A tryptophan on a β-strand is the most distinctive residue of this site, which also takes in leucines and glutamates from nearby helices. The target is a DUF4440 domain-containing protein from Bacillaceae, and the binder is a 125-residue nanobody (VHH).

Target sequence: MDTDFAVLQNTFKKLEECLLQPEIRKSAEELDQLLADDFLEITSTGKRKDKRDCMDGLDIPEMKLSHFSIRILGEGIVQTIYTIQIFERKTLRSSIWRFDGLRWQMIFHQGTVAE

Starting nanobody: QVQLQESGGGLVQAGGSLRLSCTTSGFISNINQLSWFRQAPGEEREFVGAIRLDTGKIDYADSVKGRFTISRDNAKNTFYLQMNSLKTEDTAVYYCAAARLYEVYSRDSENMAYWGQGTQVTVSS

Backbone model:
């Protein structure tokens, strides 16, 4: 295999897609595993949220992911960049993931309303 | 939630062959590793082999290399262990196990998130 980057990109695409699923978004146990204790989110309305704010569960609207890519920011640090469509609304999204030696956890997420 | 169910165990004479199956169901997009472990009475669970799903890379324990073969059928969500040239020391309960998508590859049973109930393989002399 001569496409280690492509494999990594596909793995992170699947990981972000898992976070769109009701089984994950309504599970405190799965969210606890996926979000780092120092997780921070900046919402499209300019609010900061932390891991505790997410543990009540997330909304489960039908979301369509597209235009997915990754950037390797450093050892054990990956940024995802993608588009989410919810009904008529499109947002541009970015997450930062950190490897802790055993698993990847999201440490940052930001959504921005797109035109 | 992922469910794993093994089948295909049984009694076989030394030198014989047996194929184990592990059917996966539920939220299977949440896994990136499928593994076989085995446990003889009074022993700890021993790694047998695994496949890393994103790369297709297959890994075997030294004790079974050359005799056991891992394969899968994605259309049936089924993971196989073909066991050839069986020895009496291969007698054990065989378990299918899985690690989550966000977890690193590991041979360690403690790092597996999901387990089947096990299937008995008995190799008689």
């Amino acid at each position: 295999m001569d496409t280690d980057f492509a494999v990594l990109q596909n793995t992170f695409k699947k990981l972000e897609e898992c976070l769109l699923q009701p089984e994950i978004r309504k599970s405190a146990e799965e969210l606890d595993q996926l979000l780092a204790d120092d997780f921070l989110e900046i919402t499209s309305t300019g609010k900061r949220k932390d891991k505790r704010d997410c543990m009540d569960g997330l909304d489960i609207p039908e979301m369509k992911l597209s235009h997915f890519s990754i950037r390797i920011l450093g050892e054990g640090i990956v940024q995802t960049i993608y588009t989410i469509q919810i009904f008529e609304r499109k947002t541009l999204r970015s997450s930062i993931w950190r490897f802790d030696g055993l698993r990847w956890q999201m440490i940052f997420h930001q959504g921005t309303v797109a035109e | 939630q992922v469910q794993l169910q093994e089948s295909g165990g049984g009694l076989v004479q030394a030198g014989g062959s047996l194929r184990l199956s592990c059917t996966t169901s539920g939220f299977i997009s949440n896994i990136n590793q499928l593994s076989w472990f085995r446990q003889a009475p009074g022993e700890e669970r021993e790694f047998v082999g695994a496949i890393r799903l994103d790369t297709g890379k297959i890994d075997y324990a030294d004790s079974v290399k050359g005799r056991f073969t891992i394969s899968r059928d994605n259309a049936k969500n089924t993971f196989y262990l073909q066991m050839n040239s069986l020895k009496t020391e291969d007698t054990a309960v065989y378990y299918c196990a899985a690690a989550r998508l966000y977890e690193v590859y590991s041979r360690d049973s403690e790092n597996m998130a999901y387990w089947g109930q096990g299937t008995q393989v008995t190799v008689s002399s």

Every structure and outcome here is a computed view of the interface, and none is a laboratory measurement. Residues are numbered sequentially along each chain, not by an antibody scheme. Each trial makes one replacement in the parent sequence, meaning the best design up to that point. The starting nanobody has no reliably predicted position on the target.

## Trial 1: R100->K

The R100->K variant is compared with the parent sequence, and its binding is predicted to be worse. This CDR3 replacement keeps the positive charge but trades a broad guanidinium group for a small amine. Neither version is placed reliably on the target, so contacts cannot explain the difference, and R100 stays.

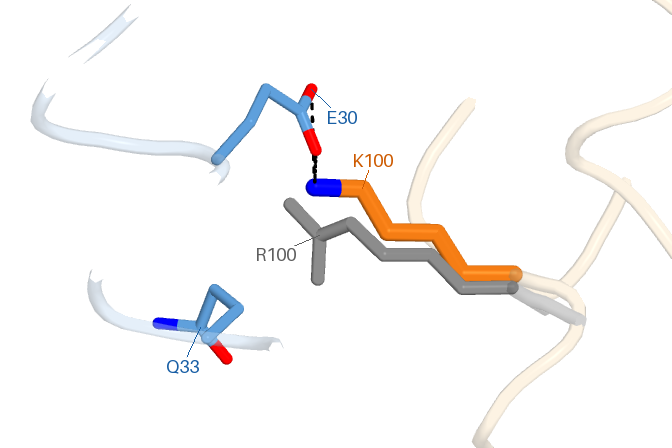
R100->K is shown with target E30 and Q33, with the old side chain in gray, the new one in orange and target residues in blue. Throughout, dashed lines are the polar contacts of just the one model drawn; only those that persist from model to model count as bonds in the text.

## Trial 2: F27->S

The binder is changed by F27->S, and the expected result is impaired binding. CDR1 gives up an aromatic ring for a small hydroxyl side chain. Losing hydrophobic surface may be the cost, though no dependable model of the complex supports that inference at this stage. F27 is retained.

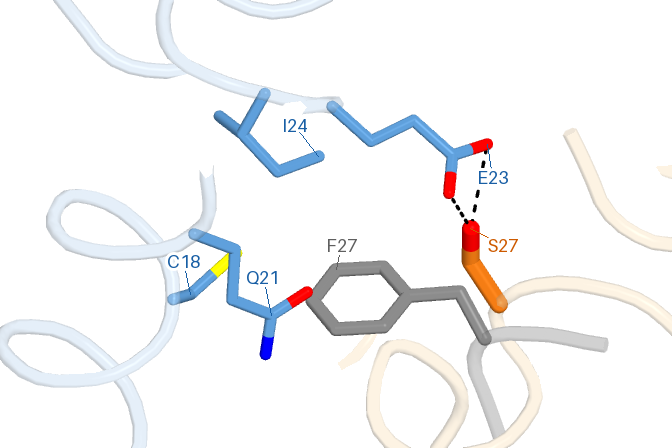
F27->S is shown with target C18, Q21, E23 and I24.

## Trial 3: E103->W

Carrying E103->W, the nanobody is predicted to bind about as well as the parent sequence. A large indole takes the place of an acid in CDR3, yet the binding geometry remains unresolved. The replacement is not carried forward.

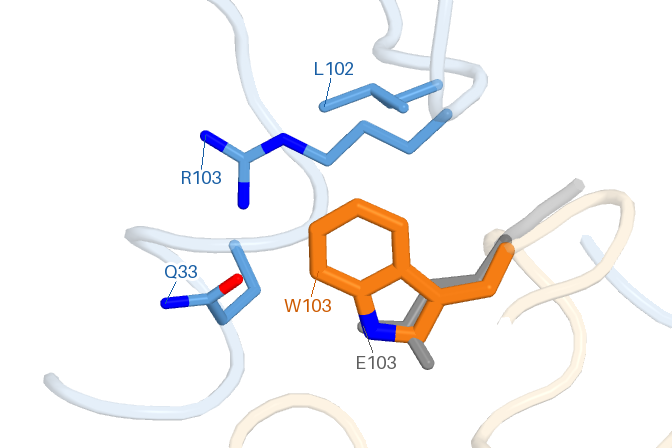
E103->W appears with target Q33, L102 and R103.

## Trial 4: N32->T

Set against the parent sequence, the N32->T variant has poorer predicted binding. Threonine is still polar, but its branching near the backbone could alter the shape of CDR1. With both complexes uncertain, the cause stays open, and N32 is kept.

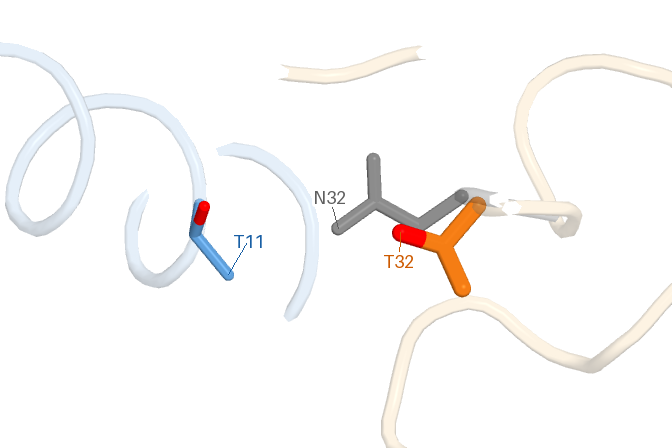
N32->T is drawn with target T11.

## Trial 5: N111->Y

The replacement N111->Y brings a decline in modelled binding. It puts a bulky phenol where CDR3 has a small amide. There are no trustworthy contacts to interpret before or after, and the parent sequence stands.

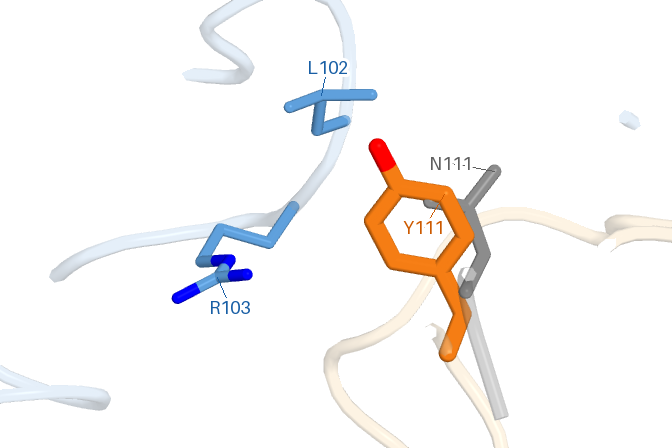
N111->Y is shown with target L102 and R103.

## Trial 6: R100->Q

With R100->Q, the nanobody is expected to be a weaker binder than the parent sequence. Glutamine keeps a polar tip at this CDR3 position but removes the charge. Since lysine also falls short in this background, charge alone seems an incomplete explanation, and the placement is too uncertain to offer another. R100 remains.

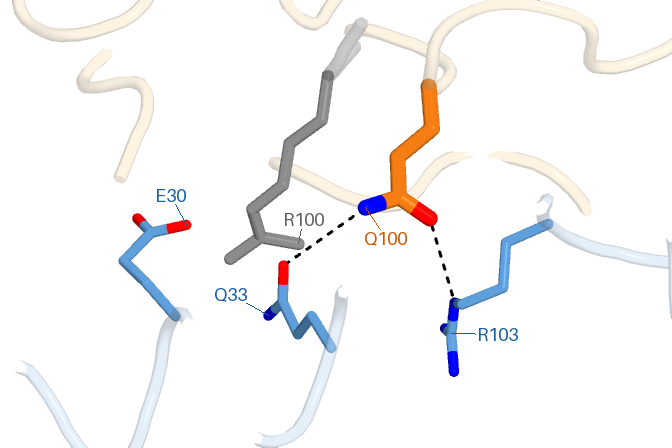
R100->Q appears with target E30, Q33 and R103.

## Trial 7: Y102->N

The Y102->N variant is compared with the parent sequence, and its binding is predicted to be far better. The nanobody now takes up a well-defined position. N102, in CDR3, rests against target L15, L34 and W104 and hydrogen-bonds to the backbone of target Q33 and W104. Its own backbone also forms a hydrogen bond with that of target W104.

A likely reading is that the short amide fits where a tyrosine ring cannot, satisfying backbone groups and letting CDR3 lie against the target's strand. N102 joins the parent sequence.

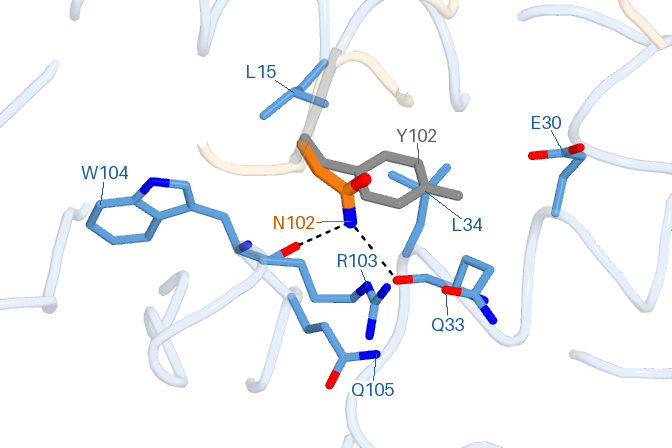
Y102->N is shown among target residues including L15, Q33, L34 and W104.

## Trial 8: K57->N

The binder is changed by K57->N, with no net effect on predicted binding. Neither lysine nor asparagine at this CDR2 position keeps up a contact with the target, which probably explains why the charge is dispensable. The parent sequence keeps K57.

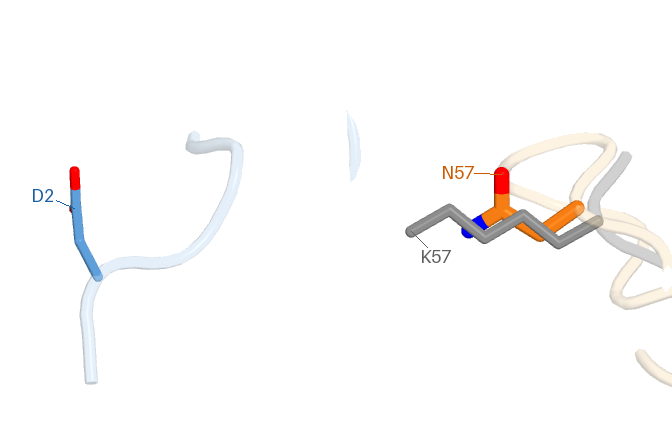
K57->N is drawn with target D2.

## Trial 9: N30->D

Carrying N30->D, the nanobody is predicted to bind far more weakly than the parent sequence. Binder N30, in CDR1, hydrogen-bonds to target E30. Aspartate has nearly the same shape, but it lacks the amide donor and brings a negative charge close to that glutamate.

Binder F27 also loses its packing against target C18, Q21 and I24, suggesting that repulsion displaces the neighbouring stretch of the loop. The replacement is discarded.

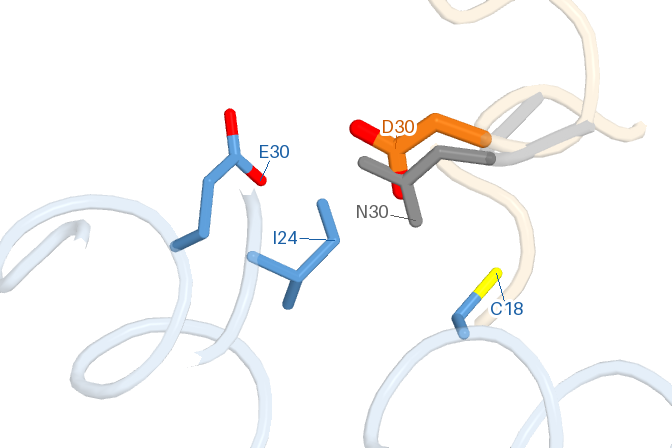
N30->D appears with target C18, I24 and E30.

## Trial 10: L101->Y

Set against the parent sequence, the L101->Y variant has much worse computed binding. In CDR3, L101 lies against target K14 and L15. Tyrosine keeps both contacts and reaches target T11 as well, but binder F27 parts from target C18, and binder D54 from target V7.

The larger ring may prop the nanobody away from this helix, gaining a local contact at the expense of CDR1 and CDR2. L101 is retained.

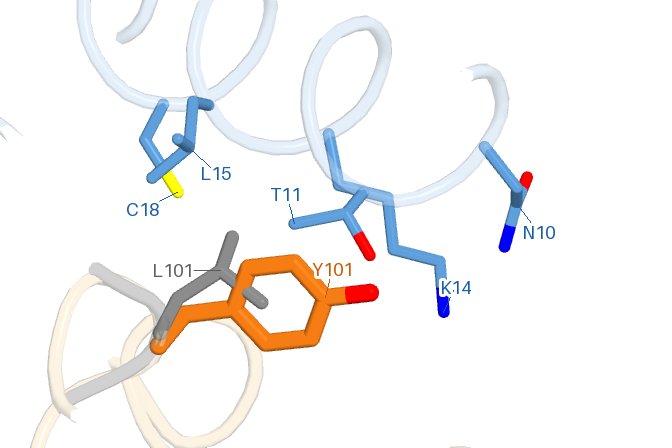
L101->Y is shown with target N10, T11, K14, L15 and C18.

## Trial 11: V104->K

The replacement V104->K leaves modelled binding essentially unchanged. Binder V104, in CDR3, sits against target F99 and L102 and shares a backbone hydrogen bond with the latter. Lysine preserves all of this, adding packing against target G101 and a hydrogen bond to its backbone. Binder Q1 also gains a hydrogen bond to target S27.

Lysine's hydrocarbon stem plausibly stands in for valine, but the added contacts bring no evident benefit. V104 stays.

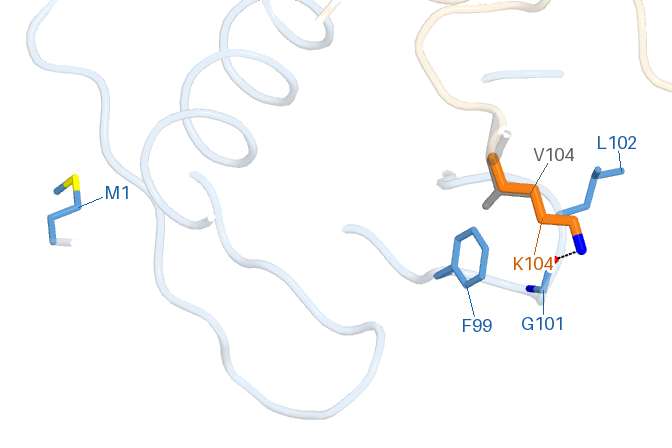
V104->K appears with target M1, F99, G101 and L102.

## Trial 12: R100->K

With R100->K, now alongside N102, the nanobody is expected to bind much like the parent sequence. R100 forms salt bridges with target E29 and E30 and leans on target Q33. Lysine keeps the E30 bridge and the Q33 packing but loses E29, while binder N102 and E103 gain hydrogen bonds to target Q33.

Those gains may offset the missing bridge. The same replacement is unfavourable in trial 1, so its effect appears to depend on the surrounding sequence. R100 is kept.

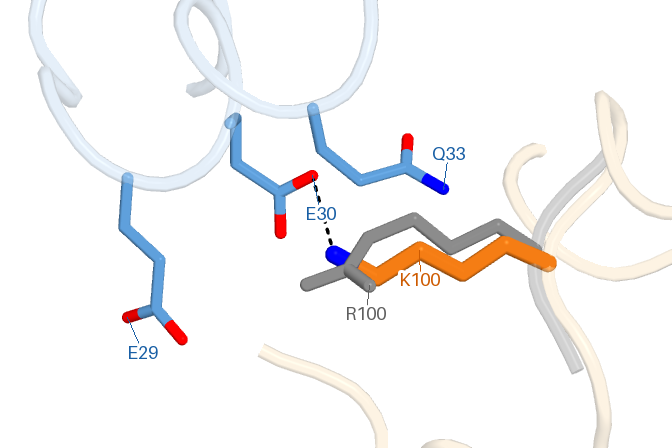
R100->K is drawn with target E29, E30 and Q33.

## Trial 13: S29->D

The S29->D variant is compared with the parent sequence, and its predicted binding is about equivalent. Either side chain at this CDR1 position only grazes target C18. Aspartate is probably tolerated here, unlike at binder position 30, because it is not brought up against a target acid. The replacement is not adopted.

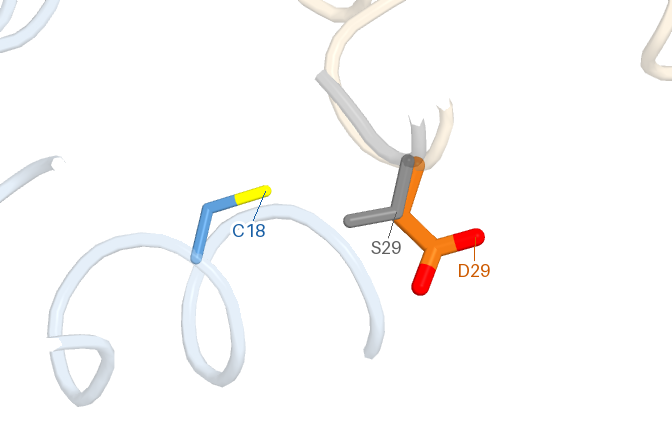
S29->D is shown with target C18.

## Trial 14: E103->Y

The binder is changed by E103->Y, and the predicted result is enhanced binding. Binder E103, in CDR3, forms a salt bridge with target R103. Tyrosine gives that up, but hydrogen-bonds to target Q33 and R103 and packs against target L102 and R103.

A ring with a polar tip seems to suit this mixed surface better than a charge does. Tryptophan makes no clear difference in trial 3, but it lacks the hydroxyl and is tested without N102, so side chain and background cannot be separated. Y103 joins the parent sequence.

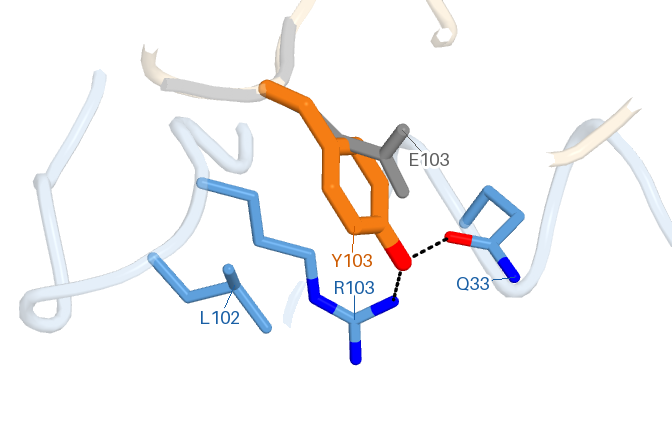
E103->Y appears with target Q33, L102 and R103.

## Trial 15: Y114->H

Carrying Y114->H, the nanobody is predicted to be about as strong a binder as the parent sequence. Y114, at the end of CDR3, hydrogen-bonds to target E30, whereas the shorter histidine makes no lasting contact. Elsewhere, binder N30 gains packing against target C18, and binder N111 loses its contact with target L102.

The tyrosine's hydrogen bond appears expendable, perhaps because target E30 has other partners. Y114 remains.

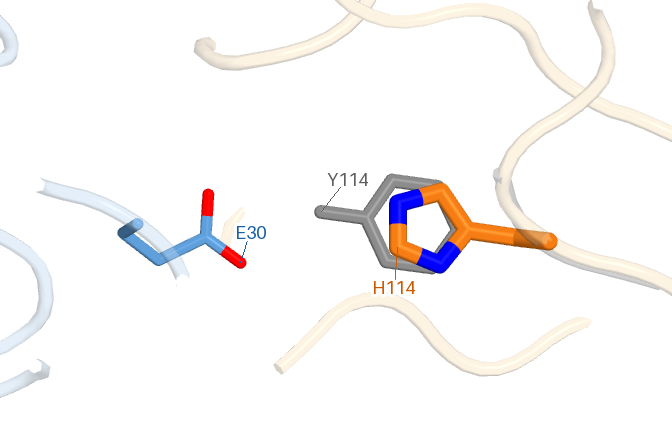
Y114->H is drawn with target E30.

## Trial 16: R52->E

Set against the parent sequence, the R52->E variant has worse modelled binding. Neither side chain at this CDR2 position engages the target consistently. Nearby, however, binder D54 leaves target V7 and forms a salt bridge with target K14.

The charge reversal may act indirectly by rearranging CDR2, with the new bridge failing to compensate. R52 is retained.

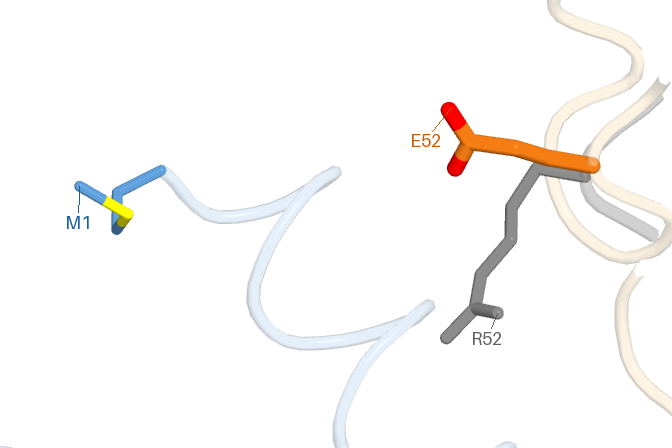
R52->E is shown with target M1.

## Trial 17: L34->I

The replacement L34->I has no appreciable effect on expected binding. Binder position 34, in CDR1, has no persistent target contact with either residue. Exchanging these hydrophobic isomers presumably disturbs little, and the parent sequence is unchanged.

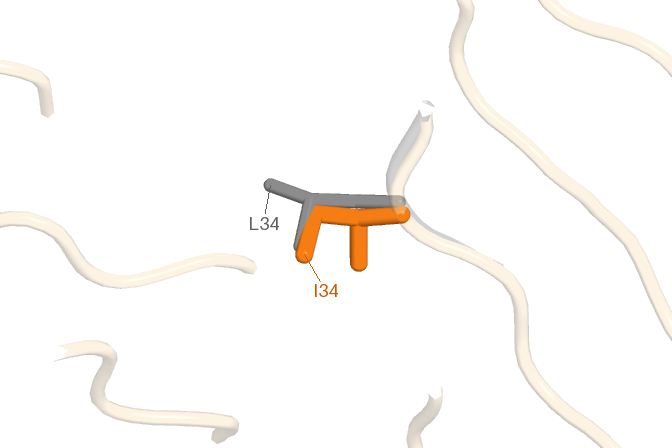
L34->I is shown with no target residue near enough to be drawn.

## The resulting design

The best design overall carries Y102->N and E103->Y. It is predicted to bind far better than the starting nanobody, and its interface is modelled with confidence.

Final sequence: QVQLQESGGGLVQAGGSLRLSCTTSGFISNINQLSWFRQAPGEEREFVGAIRLDTGKIDYADSVKGRFTISRDNAKNTFYLQMNSLKTEDTAVYYCAAARLNYVYSRDSENMAYWGQGTQVTVSS

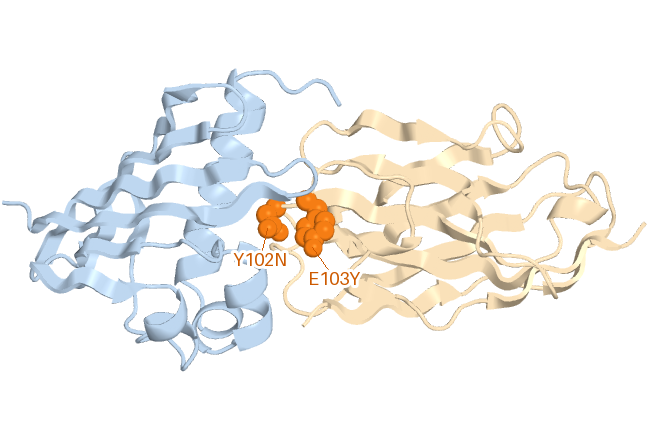
The whole final complex is shown with the target in pale blue, the binder in pale orange and the changed side chains, N102 and Y103, as orange spheres.

## What this target wants from a binder

The predictions favour an interface built on CDR3 positions 100 to 104. At its centre, they prefer a compact asparagine at 102, which hydrogen-bonds to the backbone of target Q33 and W104. Beside it, they favour tyrosine at 103 for combined packing and hydrogen bonding, and leucine at 101 against target K14 and L15. A positive side chain at 100 complements the target's acidic E29 and E30, with lysine matching arginine in the design that carries N102. Position 104 accepts valine or lysine, both of which preserve the backbone pairing with target L102.

Around this core, the predictions favour keeping the ring of binder F27, which covers target C18, Q21, E23 and I24, and a neutral hydrogen-bond donor at binder position 30, facing target E30. Binder D54 adds contacts with target V7 and T11, while binder positions 29, 34, 57 and 114 tolerate the replacements tried.

On the binder, the predictions argue most strongly against an acid at 30 and tyrosine at 101 or 102. They also disfavour reversing the charge at 52 and, in the starting background, F27->S, N32->T, N111->Y and either replacement of R100. Overall, they favour side chains that fit locally while leaving the contacts of the other loops in place.